User: The target is archaeal prefoldin subunit beta: MVELNLTPHLQEKLEQAQKLQGELEVIVAQRYQLEVSLKEVEKSLEELEKVGDDAPIYKHVGSILVRAKSKDEVKKELEEKKEMLELRIKAVQRQQELLQKKYEEIQREFAAAYGGGAVSG

The starting binder is a nanobody: EVKLVESGGGLVQPGGSLRLSCAASGSGISIEPMGWYRQTPGKQRDLVADILNENNLLYGDSVKGRFTISRDNTKNTVYLQMNSLKPEDTAVYYCYGEDEDDRGYWGQGTQVTVSS

Predicted structure:
Amino acid sequence: MVELNLTPHLQEKLEQAQKLQGELEVIVAQRYQLEVSLKEVEKSLEELEKVGDDAPIYKHVGSILVRAKSKDEVKKELEEKKEMLELRIKAVQRQQELLQKKYEEIQREFAAAYGGGAVSG
Amino acid sequence: EVKLVESGGGLVQPGGSLRLSCAASGSGISIEPMGWYRQTPGKQRDLVADILNENNLLYGDSVKGRFTISRDNTKNTVYLQMNSLKPEDTAVYYCYGEDEDDRGYWGQGTQVTVSS
């Protein structure tokens, strides 16, 4: 019956919380995609170590396969990609932590504003 | 062959500013410049700024608030505006980009020296 009366300040914070929740969902999905890619690169490096130095190795260039110059060339490319993925994952983790803290702060503001009274509805 | 070309490095006093540019040069496979990484002697490469996607910019903790990454899609160029430079920002700055197969490419690097 009686509606929650949000001050302009709390209405702004509610909108911020909804935006933060959406941003958190995106960053979590991005982190997951980067982590999957890292695992794939790590698996490729493990499999590459099993290949003899003289075995032909091919890599994609657009829609075609091109023979790699050497096993060492492919290893270097994969190790560089691994390094980049680790740096990006670290940065995304920190961004996620910051967004989560901001979201929790807004939750505490609402708890403080409405924690003393029950409102049905 | 396509490669990434950095420019704008140099010597600057503490508190000064520099703007780095990175563009893909050549024909064939399209490379999209995406970010800046830096390395000092004896240390691992660090993320400075990266456009992970259009709506998600990543910055290293030590540069946040001082550096701004941006992109000019009409020139396929990524920029790093570096303000309030400190001696600890001295490093070789590398441009990073990716092709359509998510293969990574690094530029040759440009030296930034902040001397006090």
């Amino acid at each position: 019956m009686v509606e929650l009366n949000l001050t302009p300040h709390l209405q702004e914070k509610l909108e911020q919380a909804q935006k933060l929740q959406g941003e958190l969902e995106v960053i979590v999905a991005q982190r997951y995609q980067l982590e999957v890619s890292l695992k794939e690169v790590e698996k490729s490096l493990e499999e590459l170590e099993k290949v003899g130095d003289d075995a032909p190795i091919y890599k994609h260039v657009g829609s075609i396969l091109v023979r790699a110059k050497s096993k060492d060339e492919v290893k270097k490319e994969l190790e560089e990609k691994k390094e980049m993925l680790e740096l990006r994952i670290k940065a995304v983790q920190r961004q996620q932590e910051l967004l989560q803290k901001k979201y929790e702060e807004i939750q505490r503001e609402f708890a403080a504003a409405y924690g003393g009274g029950a409102v049905s509805g | 062959e396509v490669k990434l070309v950095e420019s704008g490095g140099g010597l600057v006093q503490p508190g000064g500013s520099l703007r780095l540019s990175c563009a893909a040069s050549g024909s064939g496979i399209s490379i999209e410049p995406m970010g800046w990484y830096r390395q000092t002697p004896g240390k691992q490469r660090d993320l400075v700024a990266d456009i992970l996607n259009e709506n998600n910019l990543l910055y290293g903790d030590s540069v946040k608030g001082r550096f701004t990454i941006s992109r000019d899609n009409t020139k396929n160029t990524v920029y790093l505006q570096m303000n309030s430079l400190k001696p600890e920002d001295t490093a070789v700055y590398y441009c990073y980009g990716e092709d359509e197969d998510d293969r990574g490419y690094w530029g040759q690097g440009t030296q930034v020296t902040v001397s006090s």

Where does it sit?

Expert: Mainly against the target's helices, around Gln30 and from Met84 to Gln95, with CDR1 and CDR3 reaching toward target Val61. All structures and binding effects here are computed, not measured. Numbering is sequential along each chain, not an antibody scheme. Mutations are always in the binder, and each variant is compared with the reference, the best design so far.

User: Do phenylalanine in place of Leu58, leucine in place of Tyr59, arginine in place of Tyr96 and phenylalanine in place of Arg103 destabilize the association?

Expert: Yes, it is predicted to be far less stable, with no reliable pose. In the reference, CDR2's Leu58 lies against target Arg88, Ala91 and Val92, and CDR3's Tyr96 against target Met84. Burying a charge beside methionine may be costly.

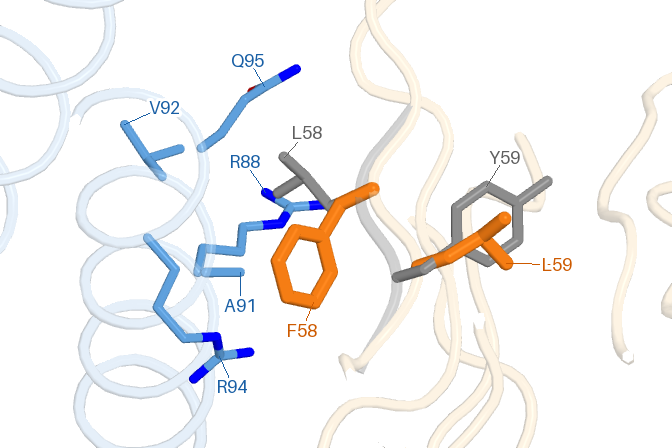
Phe58 and Leu59 overlaid on the earlier pose near target Arg88, Ala91 and Gln95, with old side chains gray, new ones orange and target residues blue. Each close-up shows one of several predicted models, with close polar atoms joined by dashes; the description keeps to bonds found in a majority of the models.

User: Do lysine in place of Asp50, glycine in place of Leu52, arginine in place of Leu58 and glutamine in place of Asp101 leave binding intact?

Expert: No, predicted binding is severely impaired, and placement is uncertain. CDR2's Asp50 normally forms a salt bridge with target Arg88, which the new positive charges probably repel.

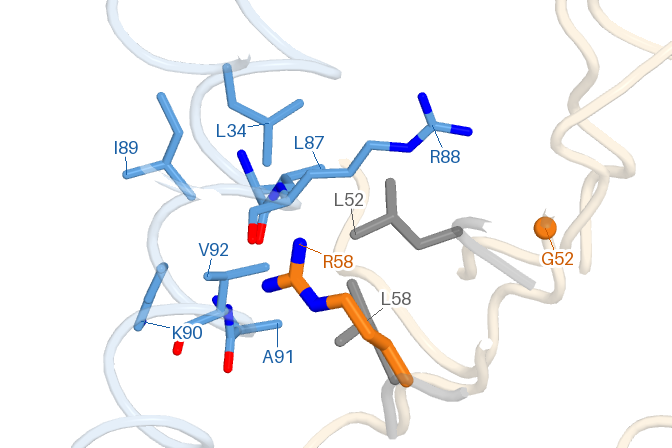
Arg58 and Gly52 overlaid on the earlier pose near target Leu34, Arg88 and Val92.

User: Does binding survive asparagine in place of Leu52 and histidine in place of Asp101?

Expert: No, it weakens sharply in the model, which finds no convincing pose. The mutations remove Leu52's nonpolar contact with target Gln30, Leu34 and Arg88, and the aspartate that hydrogen-bonds to target Gly62's backbone. Either could matter.

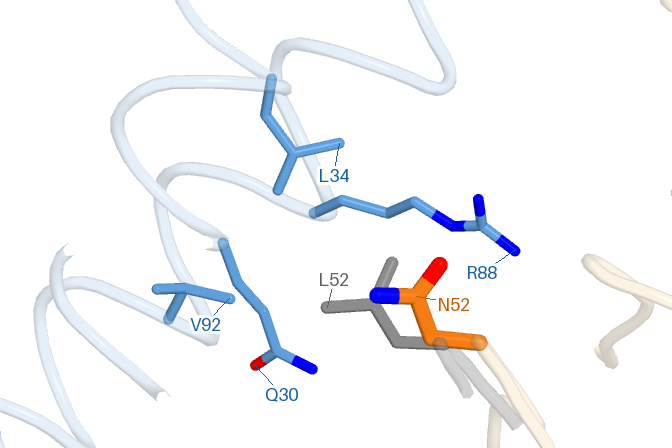
Asn52 with target Gln30, Leu34 and Arg88.

User: With tyrosine in place of Asp50 and threonine in place of Asn56, is the variant a stronger binder?

Expert: No, it is predicted to be much weaker and cannot be placed reliably. Asn56 hydrogen-bonds to target Gln30 and Gln95 in the reference, but losing Asp50's charge beside target Arg88 may matter more.

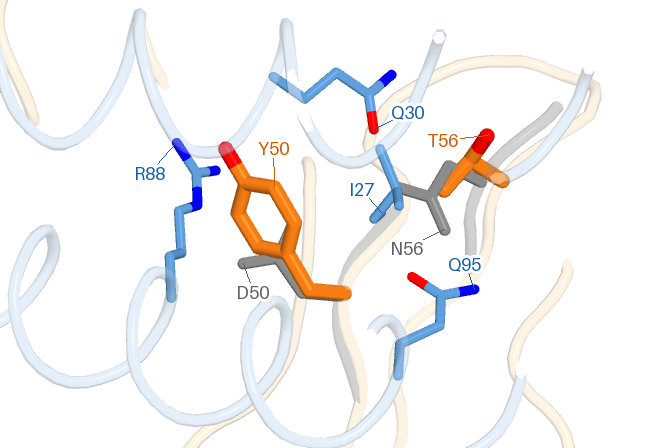
Thr56 and Tyr50 overlaid on the earlier pose near target Gln30, Arg88 and Gln95.

User: Do valine in place of Ile29, serine in place of Asn56, aspartate in place of Leu58 and threonine in place of Asp101 make association less stable?

Expert: Yes, computed stability falls steeply, leaving no trustworthy pose. Aspartate plausibly suits target Ala91 and Val92 poorly, though its effect is not isolated.

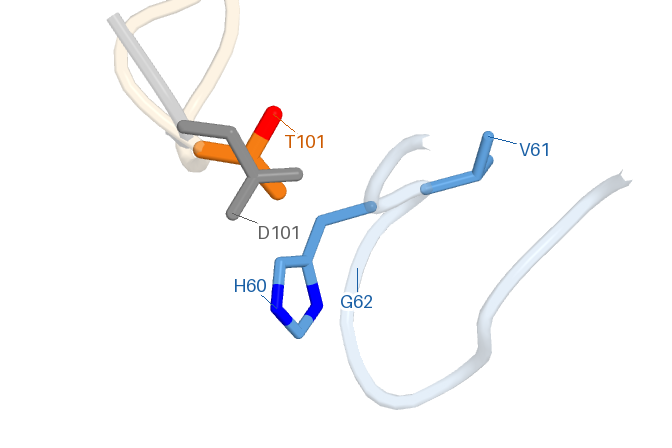
Thr101 overlaid on the earlier pose near target His60, Val61 and Gly62.

User: Do aspartate in place of Ile29, methionine in place of Leu52, isoleucine in place of Leu58 and tyrosine in place of Asp102 leave binding intact?

Expert: No, they impair predicted binding. Asp29 loses target Val61, Met52 loses target Gln30, Ile58 loses target Arg88, and Tyr102 drops a backbone hydrogen bond to target Lys81. New hydrogen bonds from the framework apparently cannot compensate.

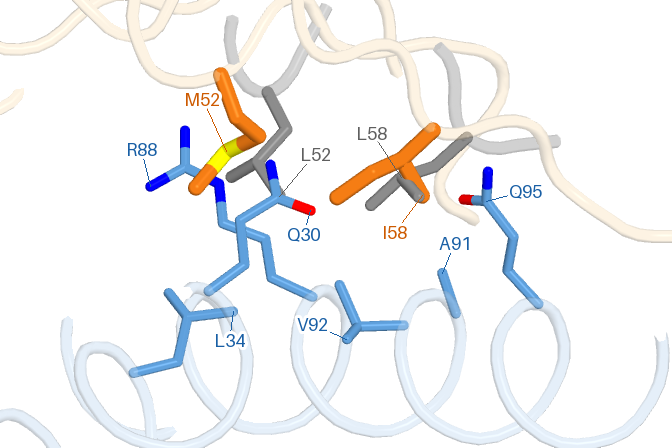
Ile58 and Met52 with target Leu34, Arg88, Ala91 and Val92.

User: Does binding survive threonine in place of Asn53 and phenylalanine in place of Asn56?

Expert: Yes, and it is predicted to improve, making this the reference. Position 53 only grazes target Gln30 before and after. Phe56 gives up asparagine's hydrogen bonds and rests on target Val26, Ile27 and Gln30. Covering that largely nonpolar patch is the likely benefit, even though binder Ile29 loses target Val61.

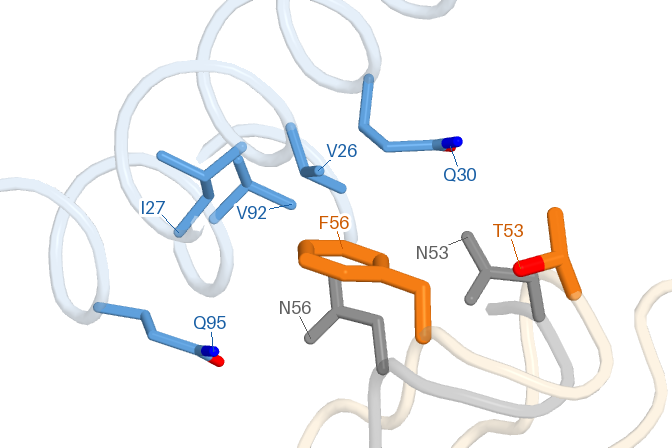
Phe56 and Thr53 with target Val26, Ile27 and Gln30.

User: Is binding stronger with isoleucine in place of Gly28, serine in place of Thr53, asparagine in place of Phe56 and tyrosine in place of Asp101?

Expert: No, it is predicted to be weaker. Ile28 and Tyr101 gain contact with target Val61 and His60 respectively, but Asn56 merely brushes target Gln30, and binder Leu58 loses target Ala91. This fits the ring at 56 being valuable.

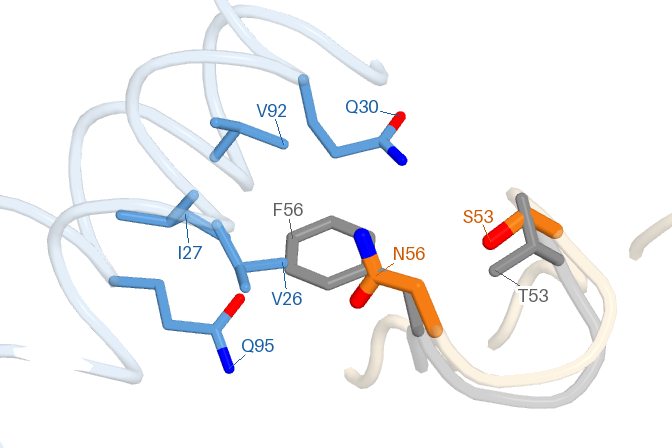
Asn56 and Ser53 with target Val26, Ile27 and Gln30.

User: Do asparagine in place of Ser30 and tyrosine in place of Asp101 destabilize the association?

Expert: No, the modelled association becomes more stable, and both are carried forward. Binder position 30 has no lasting contact either way. Tyr101 trades a hydrogen bond for packing against target Val61 and Gly62. Binder Tyr59's backbone also hydrogen-bonds to target Gln95, and binder Arg103 no longer sits near the like-charged target Lys59. The previous variant's other mutations may have masked a benefit from tyrosine.

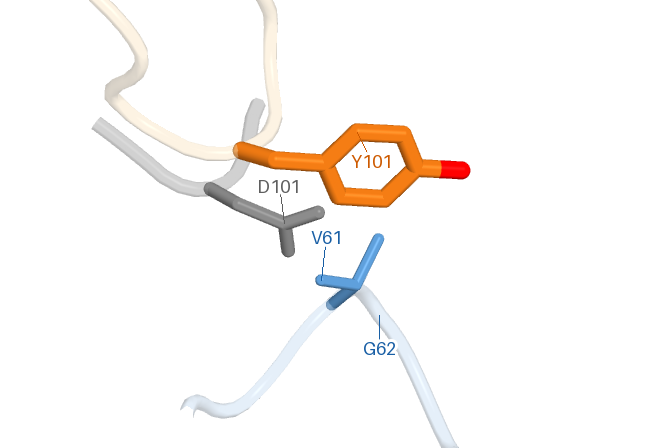
Tyr101 with target Val61 and Gly62.

User: Do serine in place of Ile29, leucine in place of Ile31, leucine in place of Glu32 and phenylalanine in place of Tyr101 leave binding intact?

Expert: Yes, and predicted binding improves, so this becomes the reference. The mutated CDR1 positions make no stable contact before or after. Phe101 covers target Val61 and Gly62 as tyrosine does, suggesting the hydroxyl is dispensable, and binder Leu52 gains contact with target Leu34. The contacts do not reveal which mutation helps.

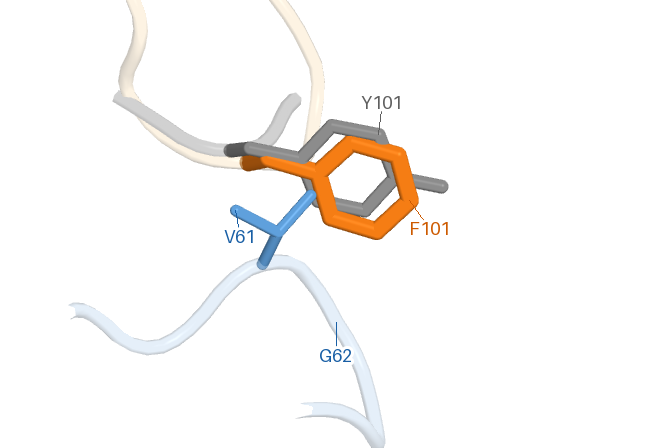
Phe101 with target Val61 and Gly62.

User: Does binding survive glutamine in place of Pro33 and threonine in place of Phe101?

Expert: No, it is expected to weaken. In CDR1, Gln33 replaces proline's packing against target Arg88 with a hydrogen bond. The smaller Thr101 keeps target Val61 but loses Gly62. Both may sacrifice useful nonpolar surface.

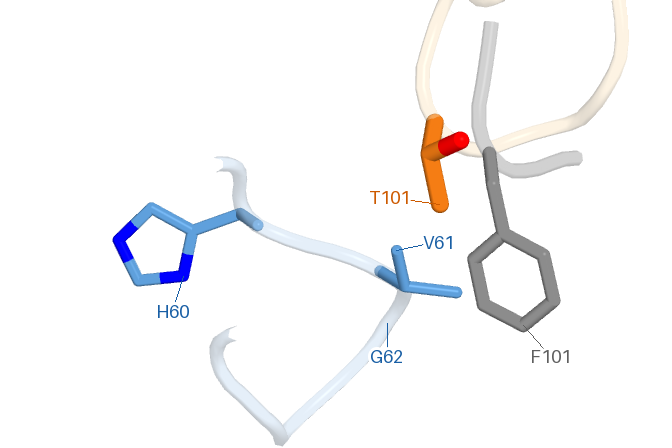
Thr101 with target His60, Val61 and Gly62.

User: Is binding stronger with isoleucine in place of Leu52, aspartate in place of Thr53, glycine in place of Tyr96 and asparagine in place of Glu98?

Expert: No, it is computed to be far weaker. Ile52 moves from target Leu34 to Arg88, Gly96 hardly reaches target Met84, and Asn98 reduces a salt bridge with target Arg88 to a hydrogen bond. Asp53's new hydrogen bond to target Gln30 seems poor compensation.

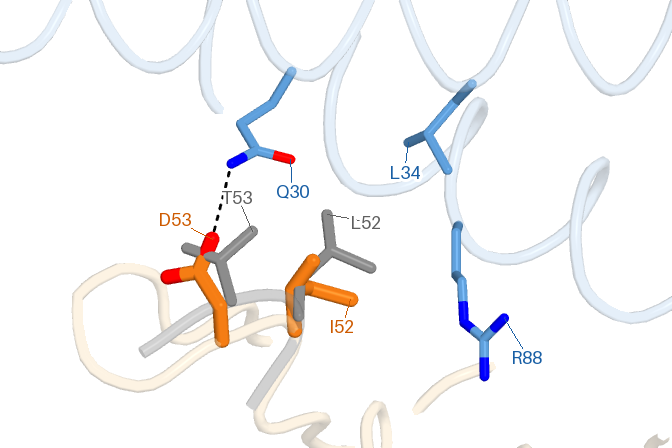
Ile52 and Asp53 with target Gln30, Leu34 and Arg88.

User: Do tyrosine in place of Glu98 and serine in place of Phe101 make association less stable?

Expert: Yes, much less stable in the prediction. Tyr98 only skims the helix, forfeiting the salt bridge to target Arg88, which also loses binder Pro33 and Tyr37. Ser101 hydrogen-bonds to target Gly62's backbone but uncovers Val61. Lost charge pairing and lost packing probably add up.

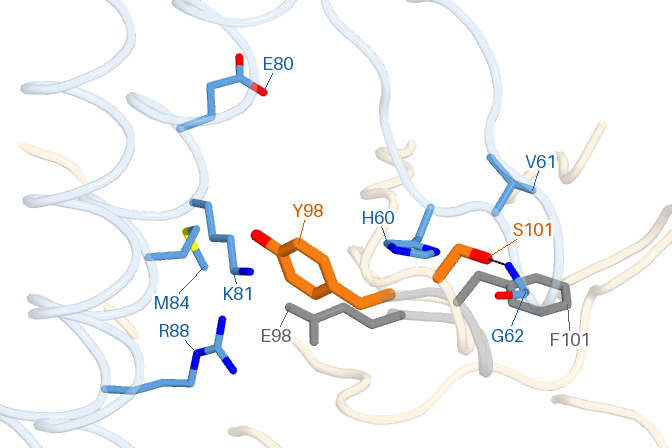
Ser101 and Tyr98 with target Val61, Gly62, Met84 and Arg88.

User: Do valine in place of Leu52, tyrosine in place of Leu58, proline in place of Glu98 and leucine in place of Phe101 leave binding intact?

Expert: No, predicted binding suffers badly, and no dependable pose emerges. Proline cannot pair with target Arg88 and may distort CDR3, while tyrosine may crowd target Ala91 and Val92.

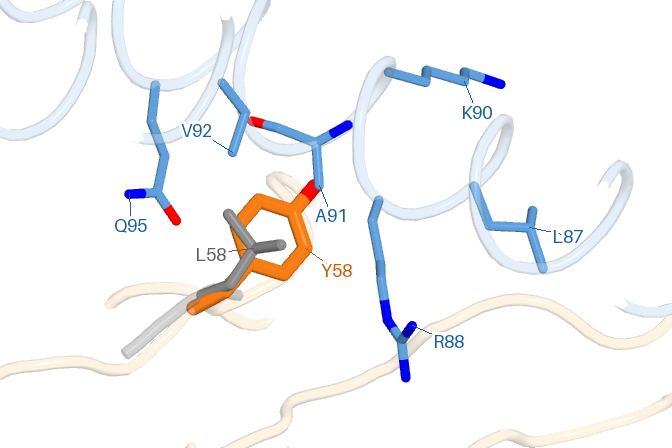
Tyr58 overlaid on the earlier pose near target Arg88, Ala91 and Val92.

User: Does binding survive glutamine in place of Pro33 and methionine in place of Arg103?

Expert: No, it weakens in the model. Gln33 again swaps packing for a hydrogen bond to target Arg88, and Met103 loses a marginal contact with target Val61. Binder Arg45, Leu52 and Trp106 also lose interactions with target Glu83, Leu34 and Glu80 respectively. Proline may help hold the binding geometry, though neither Gln33 variant isolates it.

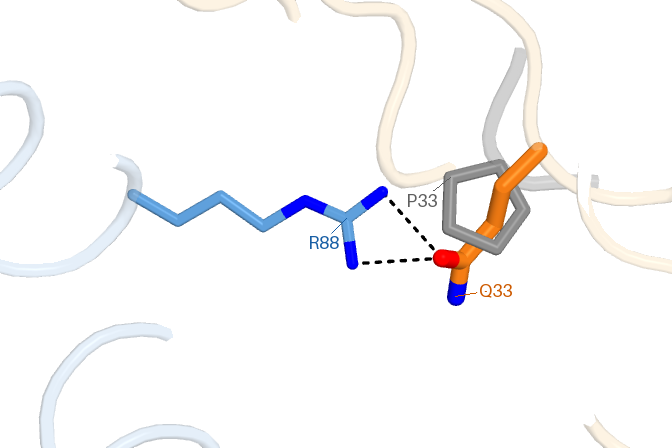
Gln33 with target Arg88.

User: Is binding stronger with glutamate in place of Asp50, isoleucine in place of Phe56, methionine in place of Leu58 and phenylalanine in place of Tyr96?

Expert: No, it is predicted to be far weaker. The pose shifts, although Glu50 still pairs with target Arg88 and Phe96 still meets target Met84. Ile56 slides toward target Glu23, Met58 toward target Gln95, and framework Tyr37 loses its hold on the helix. Similar chemistry seems insufficient when shape changes.

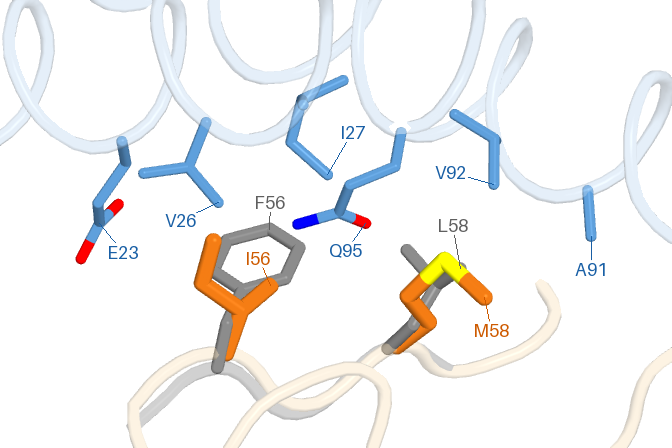
Ile56 and Met58 with target Glu23, Val26, Val92 and Gln95, the old binder overlaid on the new pose.

User: Which design comes out best overall?

Expert: The one carrying Ser29, Asn30, Leu31, Leu32, Thr53, Phe56 and Phe101, predicted to bind far better than the start, with a confidently modelled interface: EVKLVESGGGLVQPGGSLRLSCAASGSGSNLLPMGWYRQTPGKQRDLVADILTENFLLYGDSVKGRFTISRDNTKNTVYLQMNSLKPEDTAVYYCYGEDEFDRGYWGQGTQVTVSS

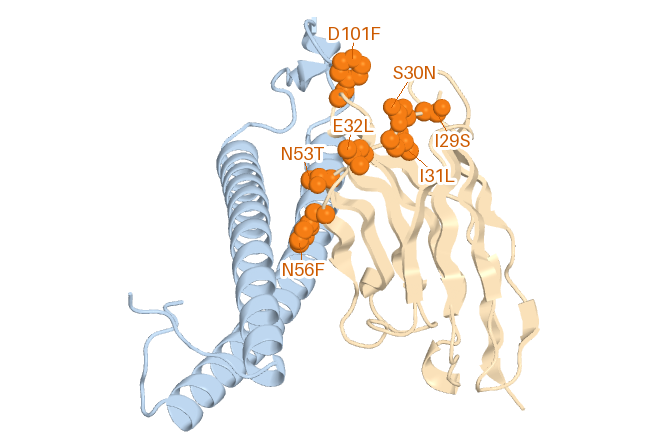
The final complex, target pale blue and binder pale orange, with side chains that differ from the start as orange spheres.

User: What does this target want from a binder?

Expert: The predictions favor acidic Asp50 and Glu98 around target Arg88, supported by Pro33 and Tyr37. They favor aromatic rings at 56, over target Val26 and Ile27, and at 101, over target Val61 and Gly62. Leucines suit 52, against target Leu34, and 58, against target Ala91 and Val92, while Tyr96 and Trp106 cover target Met84. Framework Leu47 adds packing, and Arg45 and Asp61 pair with target Glu83 and Arg94.

The predictions argue against removing or reversing the charges beside target Arg88, reshaping those leucines, or trading nonpolar packing for a hydrogen bond. Since mutations always come in groups here, each single-position preference remains an inference.